An antibody against a helical LXG domain

The chemical problem at this site was one of mixed surfaces. The target, an LXG domain-containing protein from Cohnella, presented helices on which greasy side chains lay close beside charged ones. A binder had to cover the former without burying the latter unpartnered.

The target sequence: MEMVDRGQFIECLYREVGDMLSRAKQTYLTDSETLQKLDMVYGGVETIKHRFPSSEAWWEQAAAGLEEIRIRLVTMSENRLYTS

The starting antibody Fv: VH: DVQLQESGPSLVKPSQTLSLTCSVTGDSFFSFLWSWIRKFPGNRLEYMGFVSSDGLTYYNPSLKSRISITRDTSKNQYYLDLNSVTTEDTATYYCANQALTYWGQGTLVTVSA VL: DIVLTQSPATLSVTPGNSVSLSCRASQSVSNYLHWYQQKSHESPRLLIKYANILASGIPSRFSGSGSGTDFTLSINSVETEDFGMYFCQQSSNVHFTFGGGTKLEIK

In silico complex, binder last:
């Protein structure tokens, strides 16, 4: 099986995480300050992708940032913040 | 690039608290979550949990309330405390970023009387 | 817990031959399945992220395939430096789990 283009993969992950973040805002998964911080990180990934699209290191940093947002959102959902 | 280094005692007695430090250098712009993983004799890997730079934690349910992962972001250090250890906690302990792309060298902790 | 079952437990191979390592998940992990190599006295090294994306600095003889529950790591023309342990790991939920590992050894 051939390896997927790293740029196309990052675009897909970016869209998926963006959808998750939008749903988190709509459902008030966590407080607005935390959601704003995640939104700033999310926008920062787009900036790096735009400025350094051919750099081999950019995809790993972009993927790491997006994955940290994703896992943080999944953690909040699974912890059911409203049960504390 | 990010580099991680574990430090702490290599020998702990049963019922005591295992305490380790992860020192992080070479800052990544997007790394907010820092993890602990351990490898038992016999090559079984167990994800222990993470802490975020703003204090969000996740702990593996198998460790229940014995585990605490904390941070000092001004020192870029992350800490593992595992209470009430037994010989079954003998393992090599690693710290890593959340994506598990950067790992420390690992430190063997032996729990014995 | 999402259980990852790796097979075989041990795989003996003559350098130059190709091999495939299996990882099966107890429920779908989508493409959130990653592969690591660990040699004696070393930390795990990321080989493949997201089922089929080669990590930076990893030789092209490594490749990954699969989605959902059945995943494969392939090594084309095994080299002597490739011997060691191979682990799969899933991140589809926050409770990351690892497979039991496959030991790749010289035949």
């Amino acid at each position: 099986m051939e390896m997927v283009d790293r740029g196309q993969f990052i675009e897909c992950l970016y869209r998926e995480v963006g959808d998750m973040l939008s749903r988190a805002k709509q459902t008030y998964l966590t407080d607005s300050e935390t959601l704003q911080k995640l939104d700033m990180v999310y926008g920062g990934v787009e900036t790096i992708k735009h400025r350094f699209p051919s750099s081999e290191a950019w995809w790993e940093q972009a993927a790491a940032g997006l994955e940290e947002i994703r896992i943080r959102l999944v953690t909040m959902s699974e912890n059911r913040l409203y049960t504390s | 690039d990010v580099q991680l280094q574990e430090s702490g005692p290599s020998l702990v007695k049963p019922s005591q608290t295992l305490s380790l430090t992860c020192s992080v250098t070479g800052d990544s712009f997007f790394s907010f979550l820092w993890s602990w993983i351990r490898k038992f004799p016999g090559n079984r890997l167990e994800y222990m949990g993470f802490v975020s730079s703003d204090g969000l934690t996740y702990y593996n349910p198998s460790l229940k309330s014995r585990i605490s992962i904390t941070r000092d972001t001004s020192k870029n250090q992350y800490y593992l405390d595992l209470n009430s250890v037994t010989t079954e906690d003998t393992a090599t302990y690693y710290c890593a970023n959340q994506a598990l792309t950067y790992w420390g060298q690992g430190t063997l902790v032996t729990v014995s009387a | 817990d999402i259980v990852l079952t790796q097979s075989p437990a041990t795989l003996s191979v003559t350098p130059g031959n190709s091999v495939s390592l299996s990882c099966r998940a107890s429920q779908s992990v989508s493409n959130y399945l990653h592969w690591y190599q660990q040699k004696s006295h070393e930390s795990p090294r990321l080989l493949i992220k997201y089922a089929n994306i080669l990590a930076s600095g990893i030789p092209s003889r490594f490749s990954g395939s699969g989605s959902g529950t059945d995943f494969t790591l392939s090594i084309n023309s095994v080299e002597t430096e490739d011997f060691g342990m191979y682990f799969c790991q899933q991140s589809s939920n926050v409770h990351f789990t690892f497979g039991g590992g496959t030991k790749l050894e010289i035949k």

Residues are numbered sequentially along each chain, with no antibody numbering scheme. Binder residues are called heavy or light, and all others belong to the target. Every structure and binding effect described here was computed, and none was measured. Each candidate was made from the best design so far, the template, and compared with it.

1. We began with light N93G, in CDR-L3, where the asparagine only grazed I71, V74 and E78. Here the swap kept predicted binding steady, and the template stayed. Glycine merely brushed I71, while the light S92 backbone gained a hydrogen bond to R70 and light V94 reached V74. The asparagine had apparently contributed little.

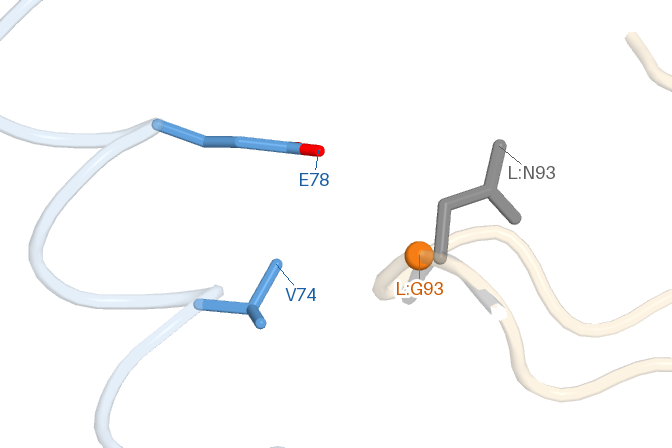
Light N93G is shown near target V74 and E78, with the old side chain in gray, the new one in orange and target residues in blue. Here and below, any dashes link polar atoms that lie close in one sampled model; the text goes by what most predictions agree on, which may be fewer bonds.

2. This candidate combined heavy D54H, L56R and T57P in CDR-H2. The aspartate had formed a salt bridge with R72, the leucine had rested against R72 and M76, and the threonine had skimmed T75. The variant probably bound less strongly, by the prediction, and was dropped. No reliable pose emerged. Removing an acid and adding a positive charge beside R72 could have been costly, as could proline's backbone constraint, but the swaps were not tested separately.

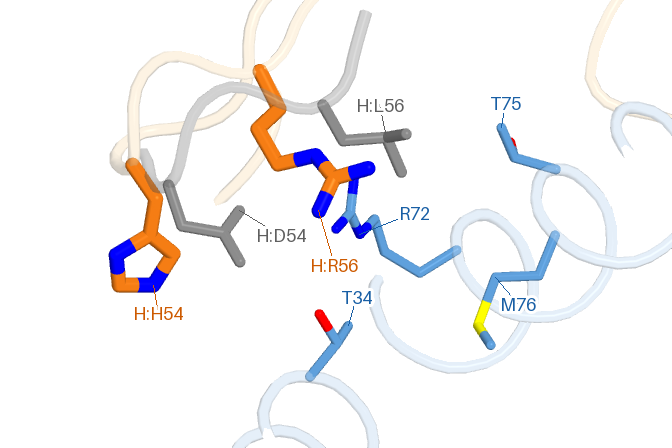
Heavy L56R and D54H are shown with target T34, R72, T75 and M76.

3. Next came light N31D, in CDR-L1, at an asparagine that just reached F9. Against the template, the computed outcome was a wash, so nothing changed. The aspartate made no lasting contact, suggesting that its charge lay too far out to matter.

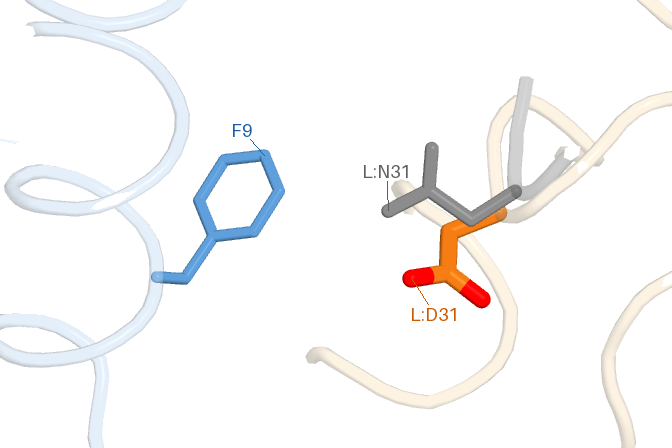
Light N31D is shown beside target F9.

4. Light S91D replaced a CDR-L3 serine that hydrogen-bonded to R70 through both backbone and side chain. With this swap, the target was predicted to find the antibody a looser partner, and we kept serine. An acid beside an arginine sounds attractive, but the complex could not be placed with confidence. Perhaps nearby E67 repelled the carboxylate, or there was room only for something smaller.

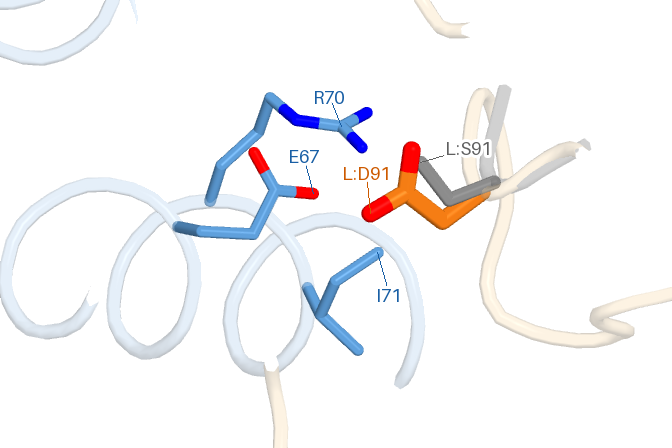
Light S91D, laid onto the earlier design's pose, is shown with target E67, R70 and I71.

5. Light S91W put tryptophan in place of that same partner of R70. Here the swap lowered predicted binding and was set aside. Again the pose was uncertain. Since an acid and a large aromatic had both lost, the simplest inference was that this spot suited a small, neutral hydroxyl.

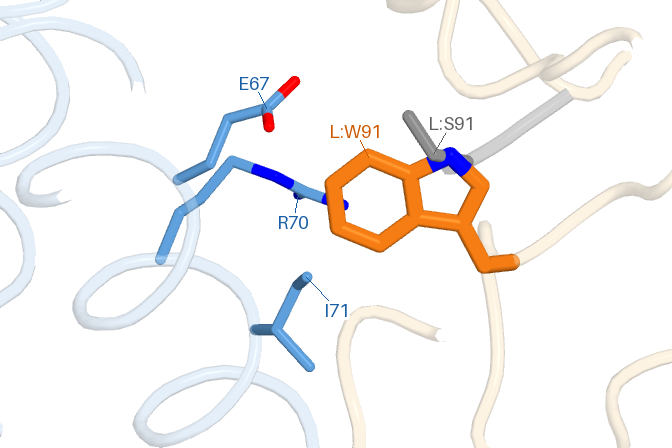
Light S91W is shown with target E67, R70 and I71.

6. Heavy Q98Y changed a CDR-H3 glutamine that lay against E68 and I71. The modelled variant probably bound less strongly, and glutamine stayed. With no trustworthy pose, the reason remained a guess: a rigid ring may not have fitted where a flexible chain had.

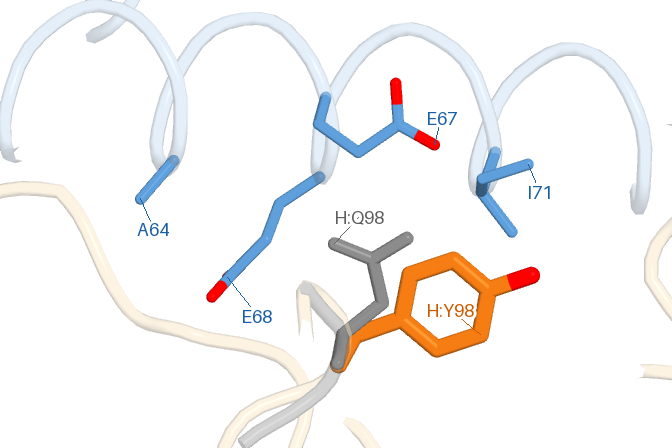
Heavy Q98Y is shown among target A64, E67, E68 and I71.

7. Light V94S altered a CDR-L3 valine that leaned on T75. The predicted outcome was a large gain, and this candidate became the template. Serine hydrogen-bonded to T75 and E78, although elsewhere heavy F32 lost its contact with V41. The likely reason was that this stretch of helix offered polar partners, which a hydroxyl could use and valine's methyl groups could not.

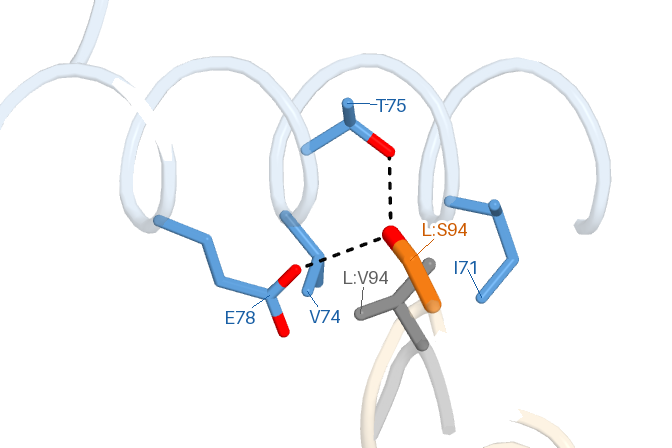
Light V94S is shown with target I71, V74, T75 and E78.

8. Heavy F29M replaced a CDR-H1 ring that packed against I48 and F52, at a residue whose backbone hydrogen-bonded to Q61. The target was expected to find this an essentially unchanged partner, so phenylalanine remained. Methionine kept only the I48 contact. That hydrophobic touch may have sufficed, though the contacts did not explain why the losses cost so little.

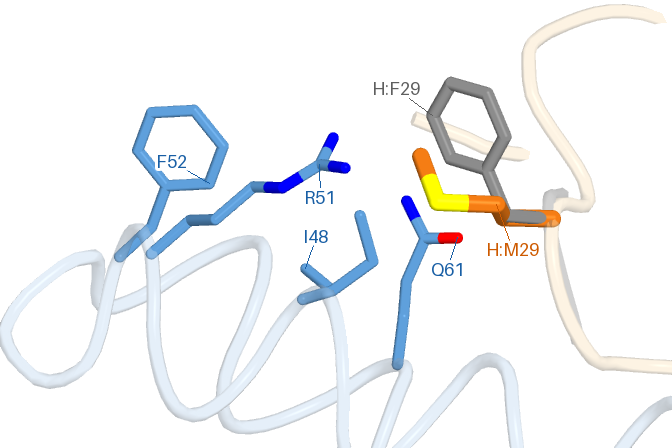
Heavy F29M is shown with target I48, R51, F52 and Q61.

9. Heavy S28L, heavy L56Y and light N93R came together. The CDR-H1 serine had grazed Q61, the CDR-H2 leucine had packed against R72, and the CDR-L3 asparagine had brushed I71, V74 and E78. Here the swaps raised predicted binding, and all were carried into the new template. Tyrosine lay along R72 and T75 and hydrogen-bonded to N79, while the new leucine and arginine stayed at the margins. Heavy F32 regained V41, and light S94 lost its bond to T75. A ring tipped with a hydroxyl was the most visible explanation, but no candidate isolated it.

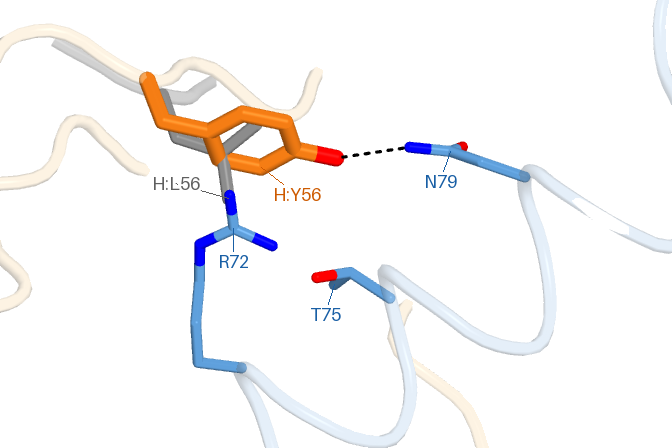
Heavy L56Y is shown with target R72, T75 and N79.

10. This candidate carried heavy Y56I, light K49A and light S94N. The tyrosine had engaged R72, T75 and N79, the framework lysine had made no steady contact, and the serine had bonded to E78 through backbone and side chain. By the prediction, the variant probably bound far less strongly, and it was discarded. Isoleucine kept only R72, asparagine bonded to T75 in place of E78, and alanine made no steady contact either. Heavy F30 and F32 picked up G65 and R72, respectively. Losing the bonds to N79 and E78 plausibly hurt, although the lysine might have mattered indirectly, and the blame could not be divided.

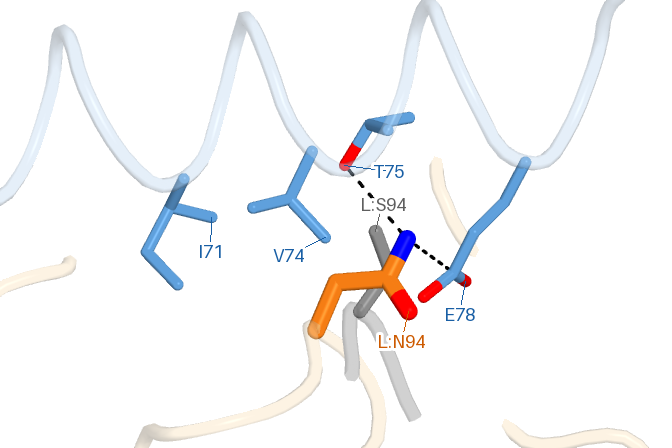
Light S94N is shown with target I71, V74, T75 and E78.

11. Heavy L33I changed a CDR-H1 leucine that packed against E68 and R72 and made a backbone hydrogen bond to E68. The computed outcome was a wash, leaving the template in place. Isoleucine kept the E68 interactions but lost R72, while heavy Y58 met T75. The backbone bond, available to either isomer, may have mattered more than side-chain shape.

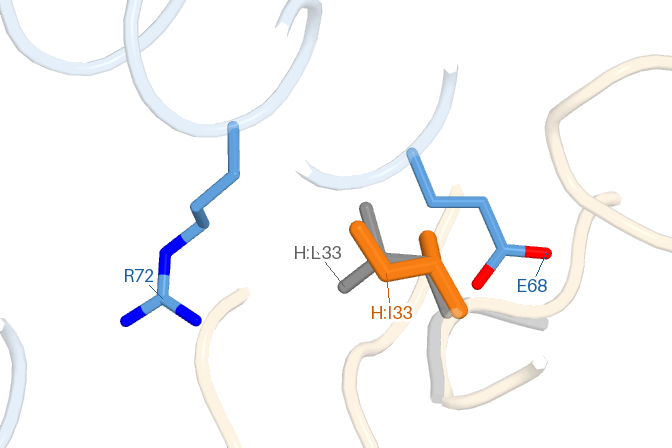
Heavy L33I is shown with target E68 and R72.

12. Light S56V replaced a CDR-L2 serine that hydrogen-bonded to E56. With this swap, the target was predicted to find a tighter partner, and we had a new template. Valine nestled against E56, W59 and E60, and heavy L28 settled onto Q61. Covering the tryptophan and the glutamates' carbon stems was probably worth more than a hydrogen bond that water could also supply.

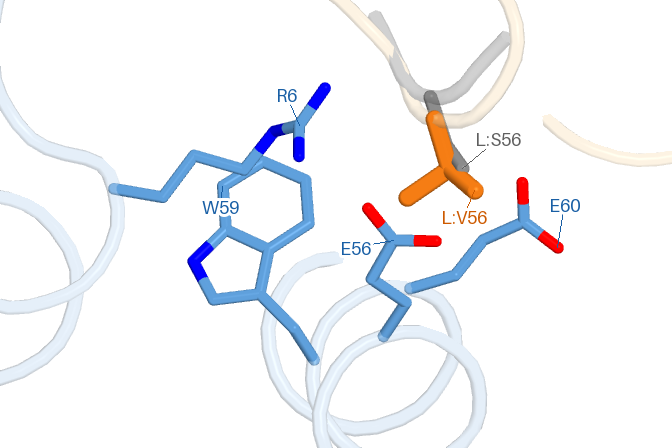
Light S56V is shown with target R6, E56, W59 and E60.

13. Light S92L enlarged a CDR-L3 serine that only skimmed R70 and V74. Here the swap held predicted binding about level and was not adopted. Leucine skimmed the same residues, and light Y50 lost touch with L13. The extra carbon seemed to find nothing to fill.

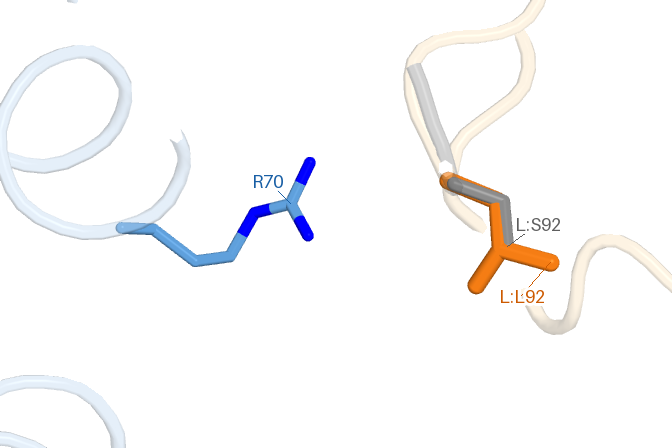
Light S92L is shown beside target R70.

14. Light F96M exchanged a CDR-L3 ring that rested on I71. The modelled variant probably bound about as strongly, and the template stood. Methionine had no stable contact with the target, so the ring's contribution had presumably been modest.

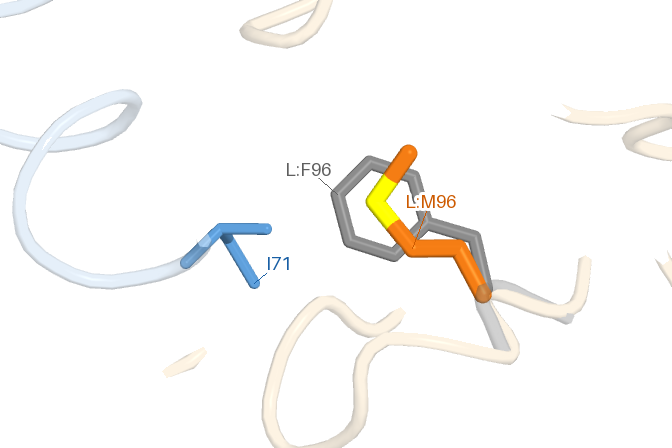
Light F96M is shown beside target I71.

15. Heavy A99N changed a CDR-H3 alanine that sat against A64 and E67. The predicted outcome was a loss, so alanine stayed. Asparagine touched the same residues without adding a hydrogen bond. In the heavy chain, D54 gained a salt bridge to R72, Y56 met M76 and Y58 met T75, while in the light chain Y50 lost L13 and V56 lost W59. A larger, unpartnered amide may have nudged the antibody out of its seat.

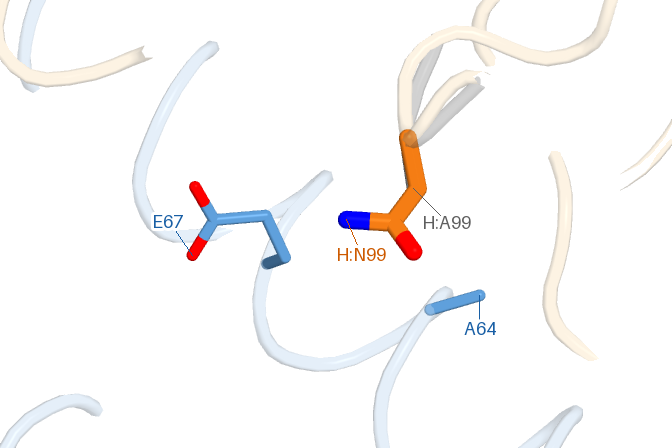
Heavy A99N is shown with target A64 and E67.

The best design overall was therefore candidate 12, carrying heavy S28L and L56Y with light N93R, S56V and V94S. It was predicted to bind far better than the start, with a confidently modelled interface.

Its sequence: VH: DVQLQESGPSLVKPSQTLSLTCSVTGDLFFSFLWSWIRKFPGNRLEYMGFVSSDGYTYYNPSLKSRISITRDTSKNQYYLDLNSVTTEDTATYYCANQALTYWGQGTLVTVSA VL: DIVLTQSPATLSVTPGNSVSLSCRASQSVSNYLHWYQQKSHESPRLLIKYANILAVGIPSRFSGSGSGTDFTLSINSVETEDFGMYFCQQSSRSHFTFGGGTKLEIK

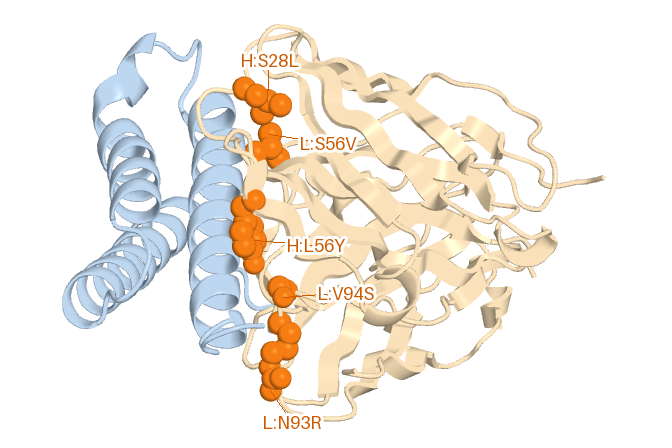
The whole final complex is shown with the target in pale blue, the binder in pale orange and the side chains that differ from the start as orange spheres.

So what did this target want? The predictions favored a small hydroxyl at light 94, facing E78, and a compact hydrophobe at light 56, against W59. They favored serine at light 91 beside R70, glutamine at heavy 98 against E68 and I71, and alanine at heavy 99. Tyrosine at heavy 56, reaching N79, looked useful, though it was only tested alongside other swaps.

Around these positions, heavy F29, F30 and F32 covered the hydrophobic face from L38 to F52, and CDR-H1 hydrogen-bonded to Q61 and E68. Light Y50 and I53 covered F9, light Y32 bonded to E16, and heavy D54 ended up paired with K37. Most of those residues were never varied, so their importance was inferred from the structure. The single swaps at heavy 29 and 33 and light 31, 92, 93 and 96 made little predicted difference.

The predictions argued against an acid or a bulky ring at light 91, tyrosine at heavy 98 and asparagine at heavy 99. They also disfavored the combined swaps that brought positive charge and proline into CDR-H2 or gave up the bonds to E78 and N79. Above all, they favored matching each side chain to its own patch: valine gave way to serine where polar partners waited, and serine to valine where there was a ring to cover.